# Mutating a minibinder against an Actinomycetota transcriptional regulator

The surface this binder covers combines helices, neighboring strands and a short loop, with exposed tyrosine, methionine and threonine side chains bordered by several arginines. It belongs to a predicted transcriptional regulator from Actinomycetota, and the sequence may be one domain of that protein.

Target sequence: MFGLGELEGAVMHVLWHAEKPAKVRDVLPLLGPRRKLAYTTVMTVLDNLHRKGWVSREREGRAYYYRPAFSREEAAARALREALDASGNPQGALMHFFDSASEQEADLLRTALTRKTDRP

Starting minibinder, 87 residues: GRRARREARRALARALRDPDEDAVQDAQVSSDALTVDEKRTIARRLRRSARRDLRNPDGLSPAEKKRLDVKRFLVRRLSRQIRAAEQ

Structure prediction before any mutation:
Amino acid sequence: MFGLGELEGAVMHVLWHAEKPAKVRDVLPLLGPRRKLAYTTVMTVLDNLHRKGWVSREREGRAYYYRPAFSREEAAARALREALDASGNPQGALMHFFDSASEQEADLLRTALTRKTDRP
Amino acid sequence: GRRARREARRALARALRDPDEDAVQDAQVSSDALTVDEKRTIARRLRRSARRDLRNPDGLSPAEKKRLDVKRFLVRRLSRQIRAAEQ
Repeated sequence: MFGLGELEGAVMHVLWHAEKPAKVRDVLPLLGPRRKLAYTTVMTVLDNLHRKGWVSREREGRAYYYRPAFSREEAAARALREALDASGNPQGALMHFFDSASEQEADLLRTALTRKTDRP
Repeated sequence: GRRARREARRALARALRDPDEDAVQDAQVSSDALTVDEKRTIARRLRRSARRDLRNPDGLSPAEKKRLDVKRFLVRRLSRQIRAAEQ
């Protein structure tokens, strides 16, 4: 997901759905019981995500609290730009996407283009 | 300062004695206060201790397995901090 490993993606999913910054012990149970993860594993993943710029953290008392550095939508937009840049032919890639777009996707694109004329 | 470094050493000792999540997280946060030399010394000691445990992993109690997990986590973190300070 977005160039992240499977566990990194799972942790980001938890953080994006959290209503407030989260400690390791808040994240661990939400990663699912079948994983059987040690909390030190989750601590390592959060450290890696922080180093990669995917989360910010603040020290409060004796713990770090983590939050996403950017929204899931922002991450998706970055992944789309990376795919276009890597394609070697971004115009062609976009035309293929538009040719295969569903009615729902076409409606979203129309809405997005209308809004773009109002931006600073 | 000296007080922050003493508190960091106590936090690491607590996490290794009783490795609950709060103690390990306190050790993680507190380790930032250690000097590079202290980090090297502690990392070396923990690395040796972890190697000793790994000679007979099936003989470890559940508590010893949790402590091994914490030793390995702390070694990784201190090693990264040492490398960062050298650059």

Binder helix 2 lies across target Arg25, Tyr39, Met43 and the stretch from Arg59 to Tyr64. Binder helix 4 meets target Thr40, Met43, Thr44 and Asp47. All structures and outcomes here are computed, and none has been tested experimentally. Each candidate is made from the running best, initially the starting design.

## 1. Val24Ala

The binder receives Val24Ala in helix 2, where the valine rests against target Tyr39 and Met43. The predicted outcome for binding is a large decline.

The candidate cannot be placed reliably on the target. Alanine probably leaves too little side chain to cover this hydrophobic patch, and valine stays.

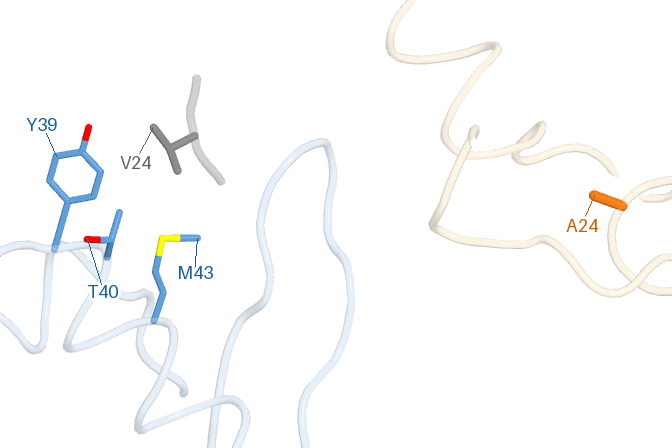
Val24Ala laid onto the earlier pose near target Tyr39, Thr40 and Met43, with the old side chain gray, the new one orange and target residues blue. Each close-up shows one of several predicted models, with close polar atoms joined by dashes; the description keeps to bonds found in a majority of the models.

## 2. Asp26Ile

Binder Asp26, in helix 2, lies against target Arg62, forming a salt bridge and a backbone-to-backbone hydrogen bond. The Asp26Ile candidate is assessed here, and its predicted binding is weaker than that of the running best.

No dependable pose emerges. Isoleucine cannot pair with the arginine's charge, which may explain the loss, and aspartate stays.

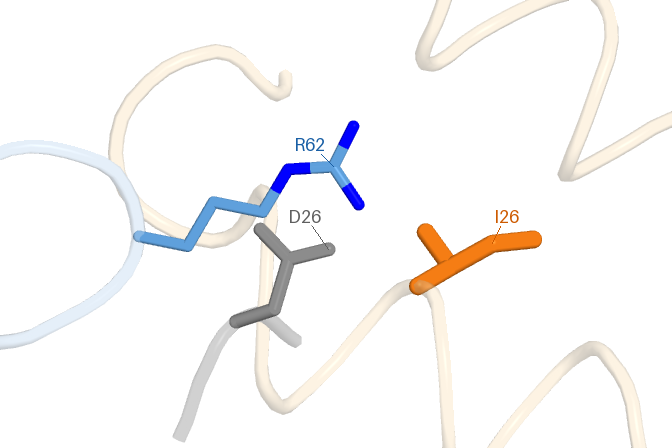
Asp26Ile laid onto the earlier pose beside target Arg62.

## 3. Asp20Glu and Phe73Tyr

Binder Asp20, in a loop, only grazes target Tyr39, while Phe73 in helix 4 covers target Thr40, Met43 and Thr44. With Asp20Glu and Phe73Tyr, binding is expected to fall far below the running best.

The modelled complex is too uncertain to read, and both mutations are dropped. Burying a tyrosine hydroxyl could be costly, but its effect cannot be separated from the loop change.

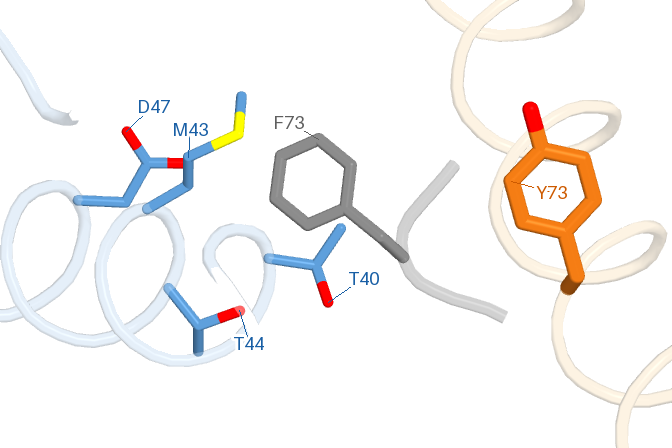
Phe73Tyr laid onto the earlier pose near target Thr40, Met43, Thr44 and Asp47.

## 4. Glu21Phe

Binder Glu21, in helix 2, touches target Arg25 and Tyr39. Glu21Phe is predicted to leave the binder about as able to bind as before.

The ring keeps both contacts and reaches the target's Val24, while binder Arg76 leaves target Thr44. Gain and loss may cancel, and the mutation is not kept.

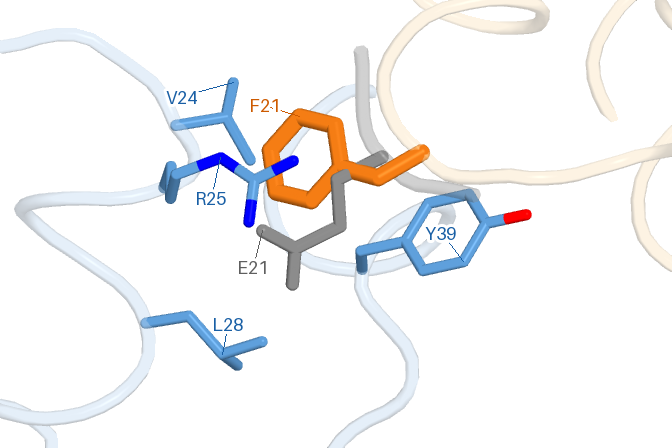
Glu21Phe beside target Val24, Arg25, Leu28 and Tyr39.

## 5. Ile82Val

Binder Ile82, in helix 4, has no consistent contact with the target. Modelling suggests that, upon Ile82Val, the binder gains affinity, and this candidate becomes the running best.

Valine also stays clear of the target, so its contacts do not explain the gain.

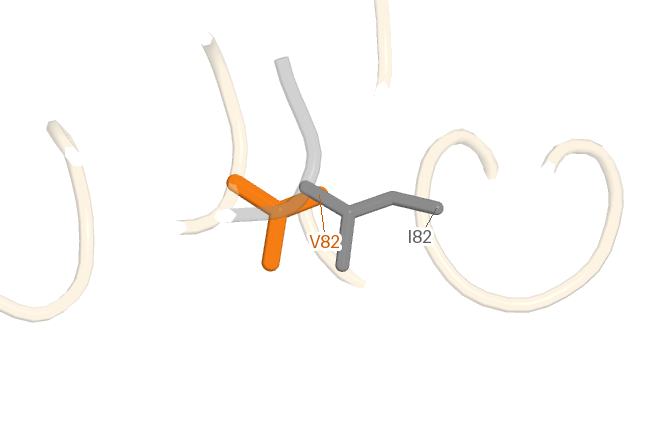
Ile82Val, with no target residue close enough to draw.

## 6. Asp22Glu and Arg80Phe

Binder Asp22 in helix 2 forms a salt bridge with target Arg25, and Arg80 in helix 4 now lies against the like-charged target Arg51. The mutations are Asp22Glu and Arg80Phe. The predicted outcome for binding is a decline.

Glu22 pairs with target Arg62 instead, Phe80 rests on Arg51, and binder Val24 picks up target Tyr39. Losing the Arg25 bridge or polarity at position 80 could be responsible. Neither mutation is kept.

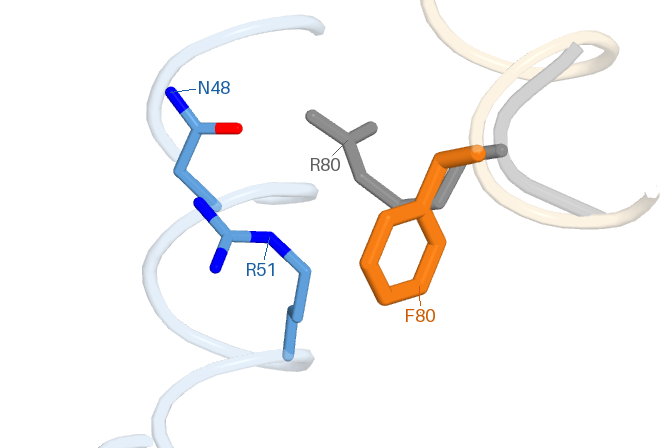
Arg80Phe beside target Asn48 and Arg51.

## 7. Arg45Ser

Binder Arg45 sits in helix 3, without lasting target contact. The Arg45Ser candidate has computed binding roughly on par with the running best.

Serine does not engage the target either, which fits a position outside the interface. The running best is unchanged.

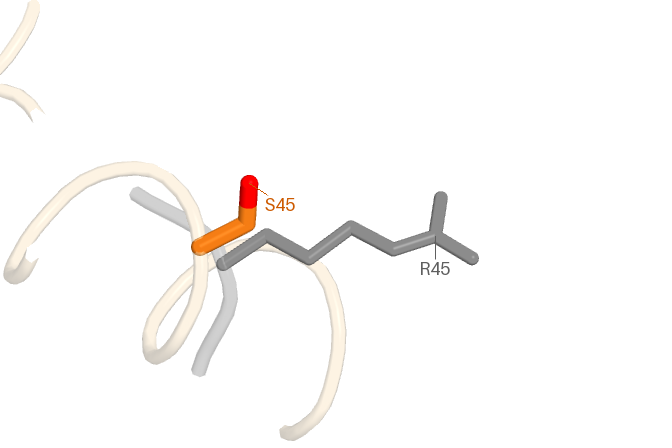
Arg45Ser, with no target residue near enough to show.

## 8. Glu7Arg and Arg77Met

Binder Glu7, in helix 1, has no regular target partner. Arg77, in helix 4, forms a salt bridge with target Asp47 but sits near target Arg57. With Glu7Arg and Arg77Met, binding is expected to increase, and both are carried forward.

Arg7 finds no stable contact here, and Met77 only brushes Asp47. Binder Pro19 and Val24 regain contact with target Tyr39, binder Gln25 trades a hydrogen bond to Tyr39 for packing against target Met43, and binder Gln28 loses its hydrogen bond to Asp47. Relief of repulsion near Arg57 may outweigh the lost bridge, although neither mutation is tested alone.

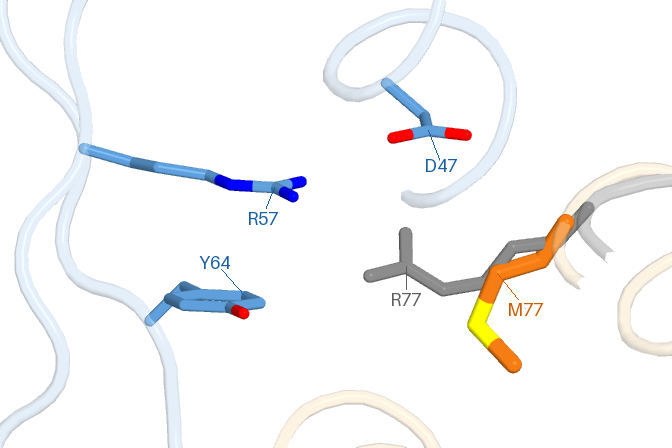
Arg77Met beside target Asp47, Arg57 and Tyr64.

## 9. Val24Glu and Arg76Tyr

Binder Val24 contacts target Tyr39 and Met43. Arg76, in helix 4, touches target Thr44 and hydrogen-bonds to Asn48, close to Arg51. Val24Glu with Arg76Tyr is predicted to leave the binder far less able to bind.

No trustworthy pose results, and the pair is dropped. As with alanine, losing valine's hydrophobic fit is a plausible cause, though the bulky tyrosine may contribute.

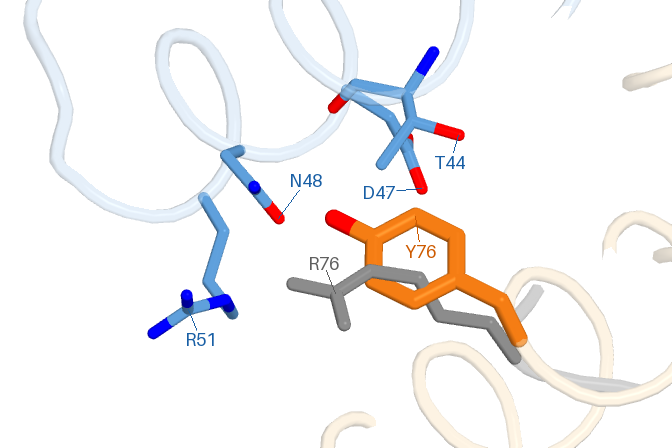
Arg76Tyr laid onto the earlier pose near target Thr44, Asp47, Asn48 and Arg51.

## 10. Met77Arg and Arg80Tyr

Binder Met77 skims target Asp47. Binder Arg80 now forms a salt bridge with Asp47, hydrogen-bonds to target Asn48 and lies against Arg51. Modelling suggests that, upon Met77Arg and Arg80Tyr, the binder loses affinity.

Arg77 recovers its Asp47 bridge and its proximity to target Arg57, while Tyr80 keeps only the Arg51 contact. The shifts at binder Pro19, Val24, Gln25 and Gln28 from candidate 8 reverse. Renewed repulsion or lost polar contacts at position 80 may be the cost, and neither mutation stays.

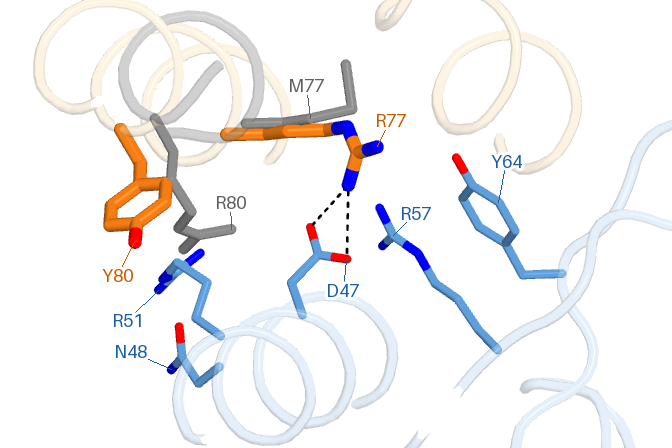
Met77Arg and Arg80Tyr among target Asp47, Asn48, Arg51, Arg57 and Tyr64.

## 11. Val29Leu

The binder receives Val29Leu in helix 2, where valine nestles among target Arg59, Arg62, Ala63 and Tyr64. The computed outcome for binding is a steep decline.

Leucine touches only Tyr64. Binder Gln28 and Asp32 lose that tyrosine, and binder Phe73 loses target Thr44. The site seems too tight for a longer side chain, so valine stays.

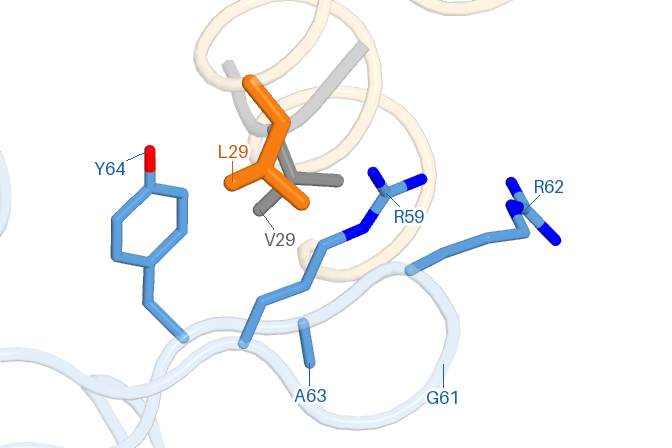
Val29Leu beside target Arg59, Gly61, Arg62, Ala63 and Tyr64.

## 12. Gln25Asp and Arg80Gln

Binder Gln25, in helix 2, touches target Met43 and Ala63, while binder Arg80 contacts target Asp47, Asn48 and Arg51. The candidate combining Gln25Asp and Arg80Gln has stronger predicted binding than the running best and replaces it.

Asp25 hydrogen-bonds to target Tyr39 and lies against both it and Ala63. Gln80 touches and hydrogen-bonds to Arg51. Binder Pro19 and Val24 lose their Tyr39 contacts. Both mutations make the binder less positive, which plausibly suits this arginine-rich surface, but their shares of the gain are unknown.

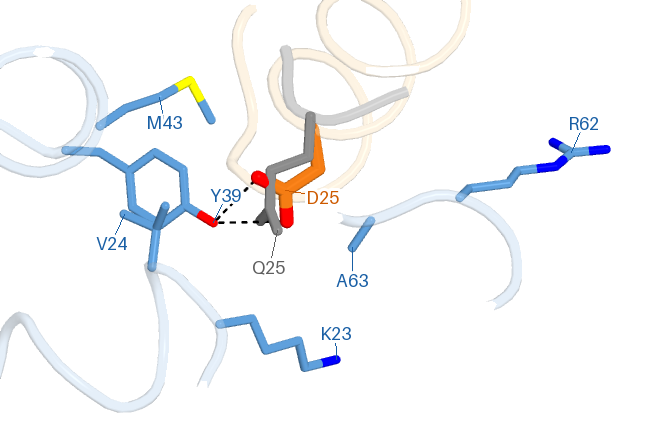
Gln25Asp among target Lys23, Val24, Tyr39, Met43, Arg62 and Ala63.

## 13. Arg7Glu and Glu21Asp

Binder Arg7 now sits near target Arg59 and Arg62, while binder Glu21 forms a salt bridge with target Arg25 and touches Tyr39. With Arg7Glu and Glu21Asp, binding is expected to drop sharply.

The binder's placement is uncertain, and the pair is discarded. Aspartate may lack the reach that glutamate and phenylalanine share at position 21. Charge alone would favor Glu7, so simple electrostatics there does not explain the result.

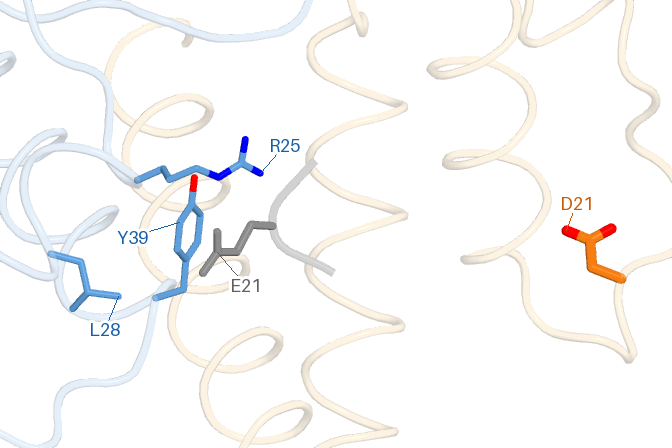
Glu21Asp laid onto the earlier pose near target Arg25, Leu28 and Tyr39.

## 14. Glu21Leu and Gln28Met

Binder Glu21 engages target Arg25 and Tyr39. Gln28, also in helix 2, rests on target Met43 and Tyr64 and hydrogen-bonds to Tyr66. Glu21Leu with Gln28Met is predicted to leave the binder less able to bind.

Leu21 retains only Tyr39, and Met28 touches target Met43, Asp47 and Tyr64 without the hydrogen bond. Binder Asp25 gains a salt bridge to Arg25, apparently too little to offset the lost polar contacts. Neither mutation is kept.

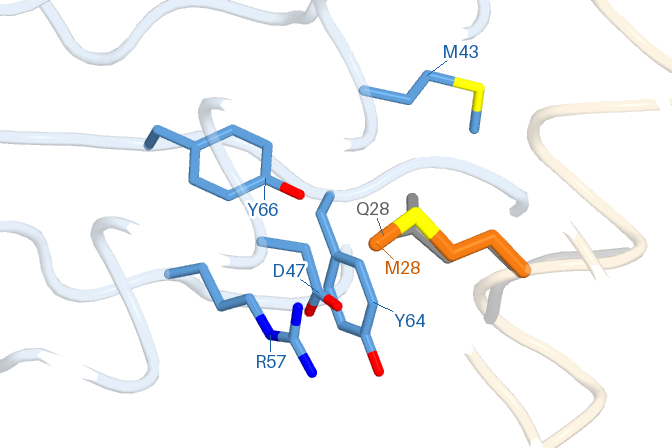
Gln28Met among target Met43, Asp47, Arg57, Tyr64 and Tyr66.

## 15. Val29Lys and Gln80Glu

Binder Val29 fits among target Arg59, Arg62, Ala63 and Tyr64, and binder Gln80 hydrogen-bonds to target Arg51. Modelling suggests that, upon Val29Lys and Gln80Glu, the binder loses much of its affinity.

The binder shifts position: Lys29 touches only Arg62, and Glu80 pairs with target Arg57. Binder Phe73 and Arg76 find new partners, but Asp22 loses target Arg25, and Asp25 loses its packing on target Tyr39 and Ala63. A long, positive side chain at position 29 probably dislodges helix 2, though Glu80 may also matter. Both are dropped.

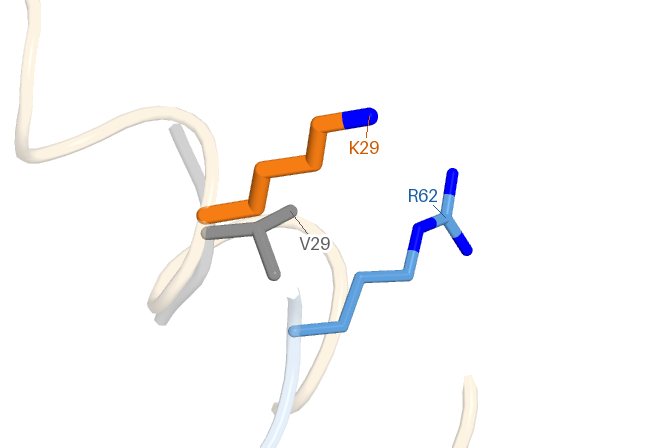
Val29Lys beside target Arg62, with the old binder laid onto the new pose.

## 16. Phe73Leu and Arg76Asn

Binder Phe73 covers target Thr40, Met43 and Thr44, and binder Arg76 contacts target Thr44 and Asn48 near Arg51. The mutations are Phe73Leu and Arg76Asn. The predicted outcome for binding is essentially no change.

Leu73 covers the same residues, while Asn76 only grazes target Thr44, Asp47 and Asn48. Binder Val24 gains target Tyr39, and binder Asp69 gains Thr40. Preserved hydrophobic cover may explain the tolerance. The running best stands.

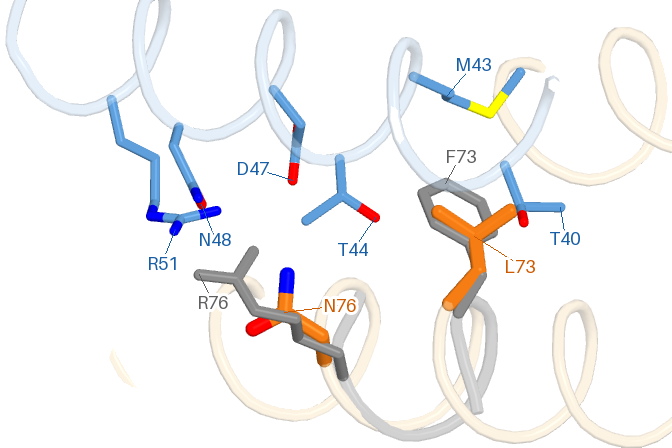
Phe73Leu and Arg76Asn beside target Thr40, Met43, Thr44, Asp47, Asn48 and Arg51.

## The resulting design

Candidate 12 is the overall best, with far better predicted binding than the start. It carries Glu7Arg, Gln25Asp, Arg77Met, Arg80Gln and Ile82Val.

Final sequence: GRRARRRARRALARALRDPDEDAVDDAQVSSDALTVDEKRTIARRLRRSARRDLRNPDGLSPAEKKRLDVKRFLVRMLSQQVRAAEQ

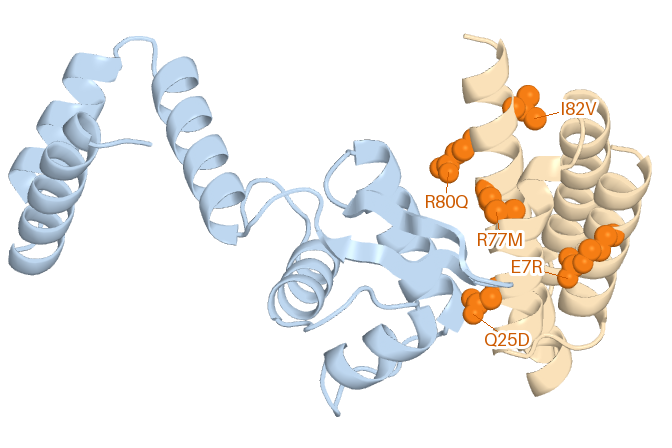
The final complex, with the target pale blue, the binder pale orange and side chains that differ from the start as orange spheres.

## What the target wants

The predictions favor an interface carried by binder helices 2 and 4. In helix 2 they favor valine at position 24, against target Met43, and at position 29, against the target's Arg59 to Tyr64 stretch. Around these, acidic binder residues 21, 22 and 26 face target Arg25 and Arg62, while binder Asp25, Gln28 and Asp32 hydrogen-bond to target tyrosines. Position 21 also tolerates phenylalanine in the starting design.

In helix 4, the predictions favor hydrophobic phenylalanine or leucine at 73, uncharged methionine at 77 and neutral, polar glutamine at 80, although all this evidence comes from paired mutations. Val82 is favored for reasons its contacts do not reveal.

The clearest changes to avoid in the binder are shrinking Val24, lengthening Val29 and replacing Asp26 with a hydrophobic residue. Paired mutations also cast doubt on a charge at 24, aspartate at 21, tyrosine at 73 and aromatic residues at 80.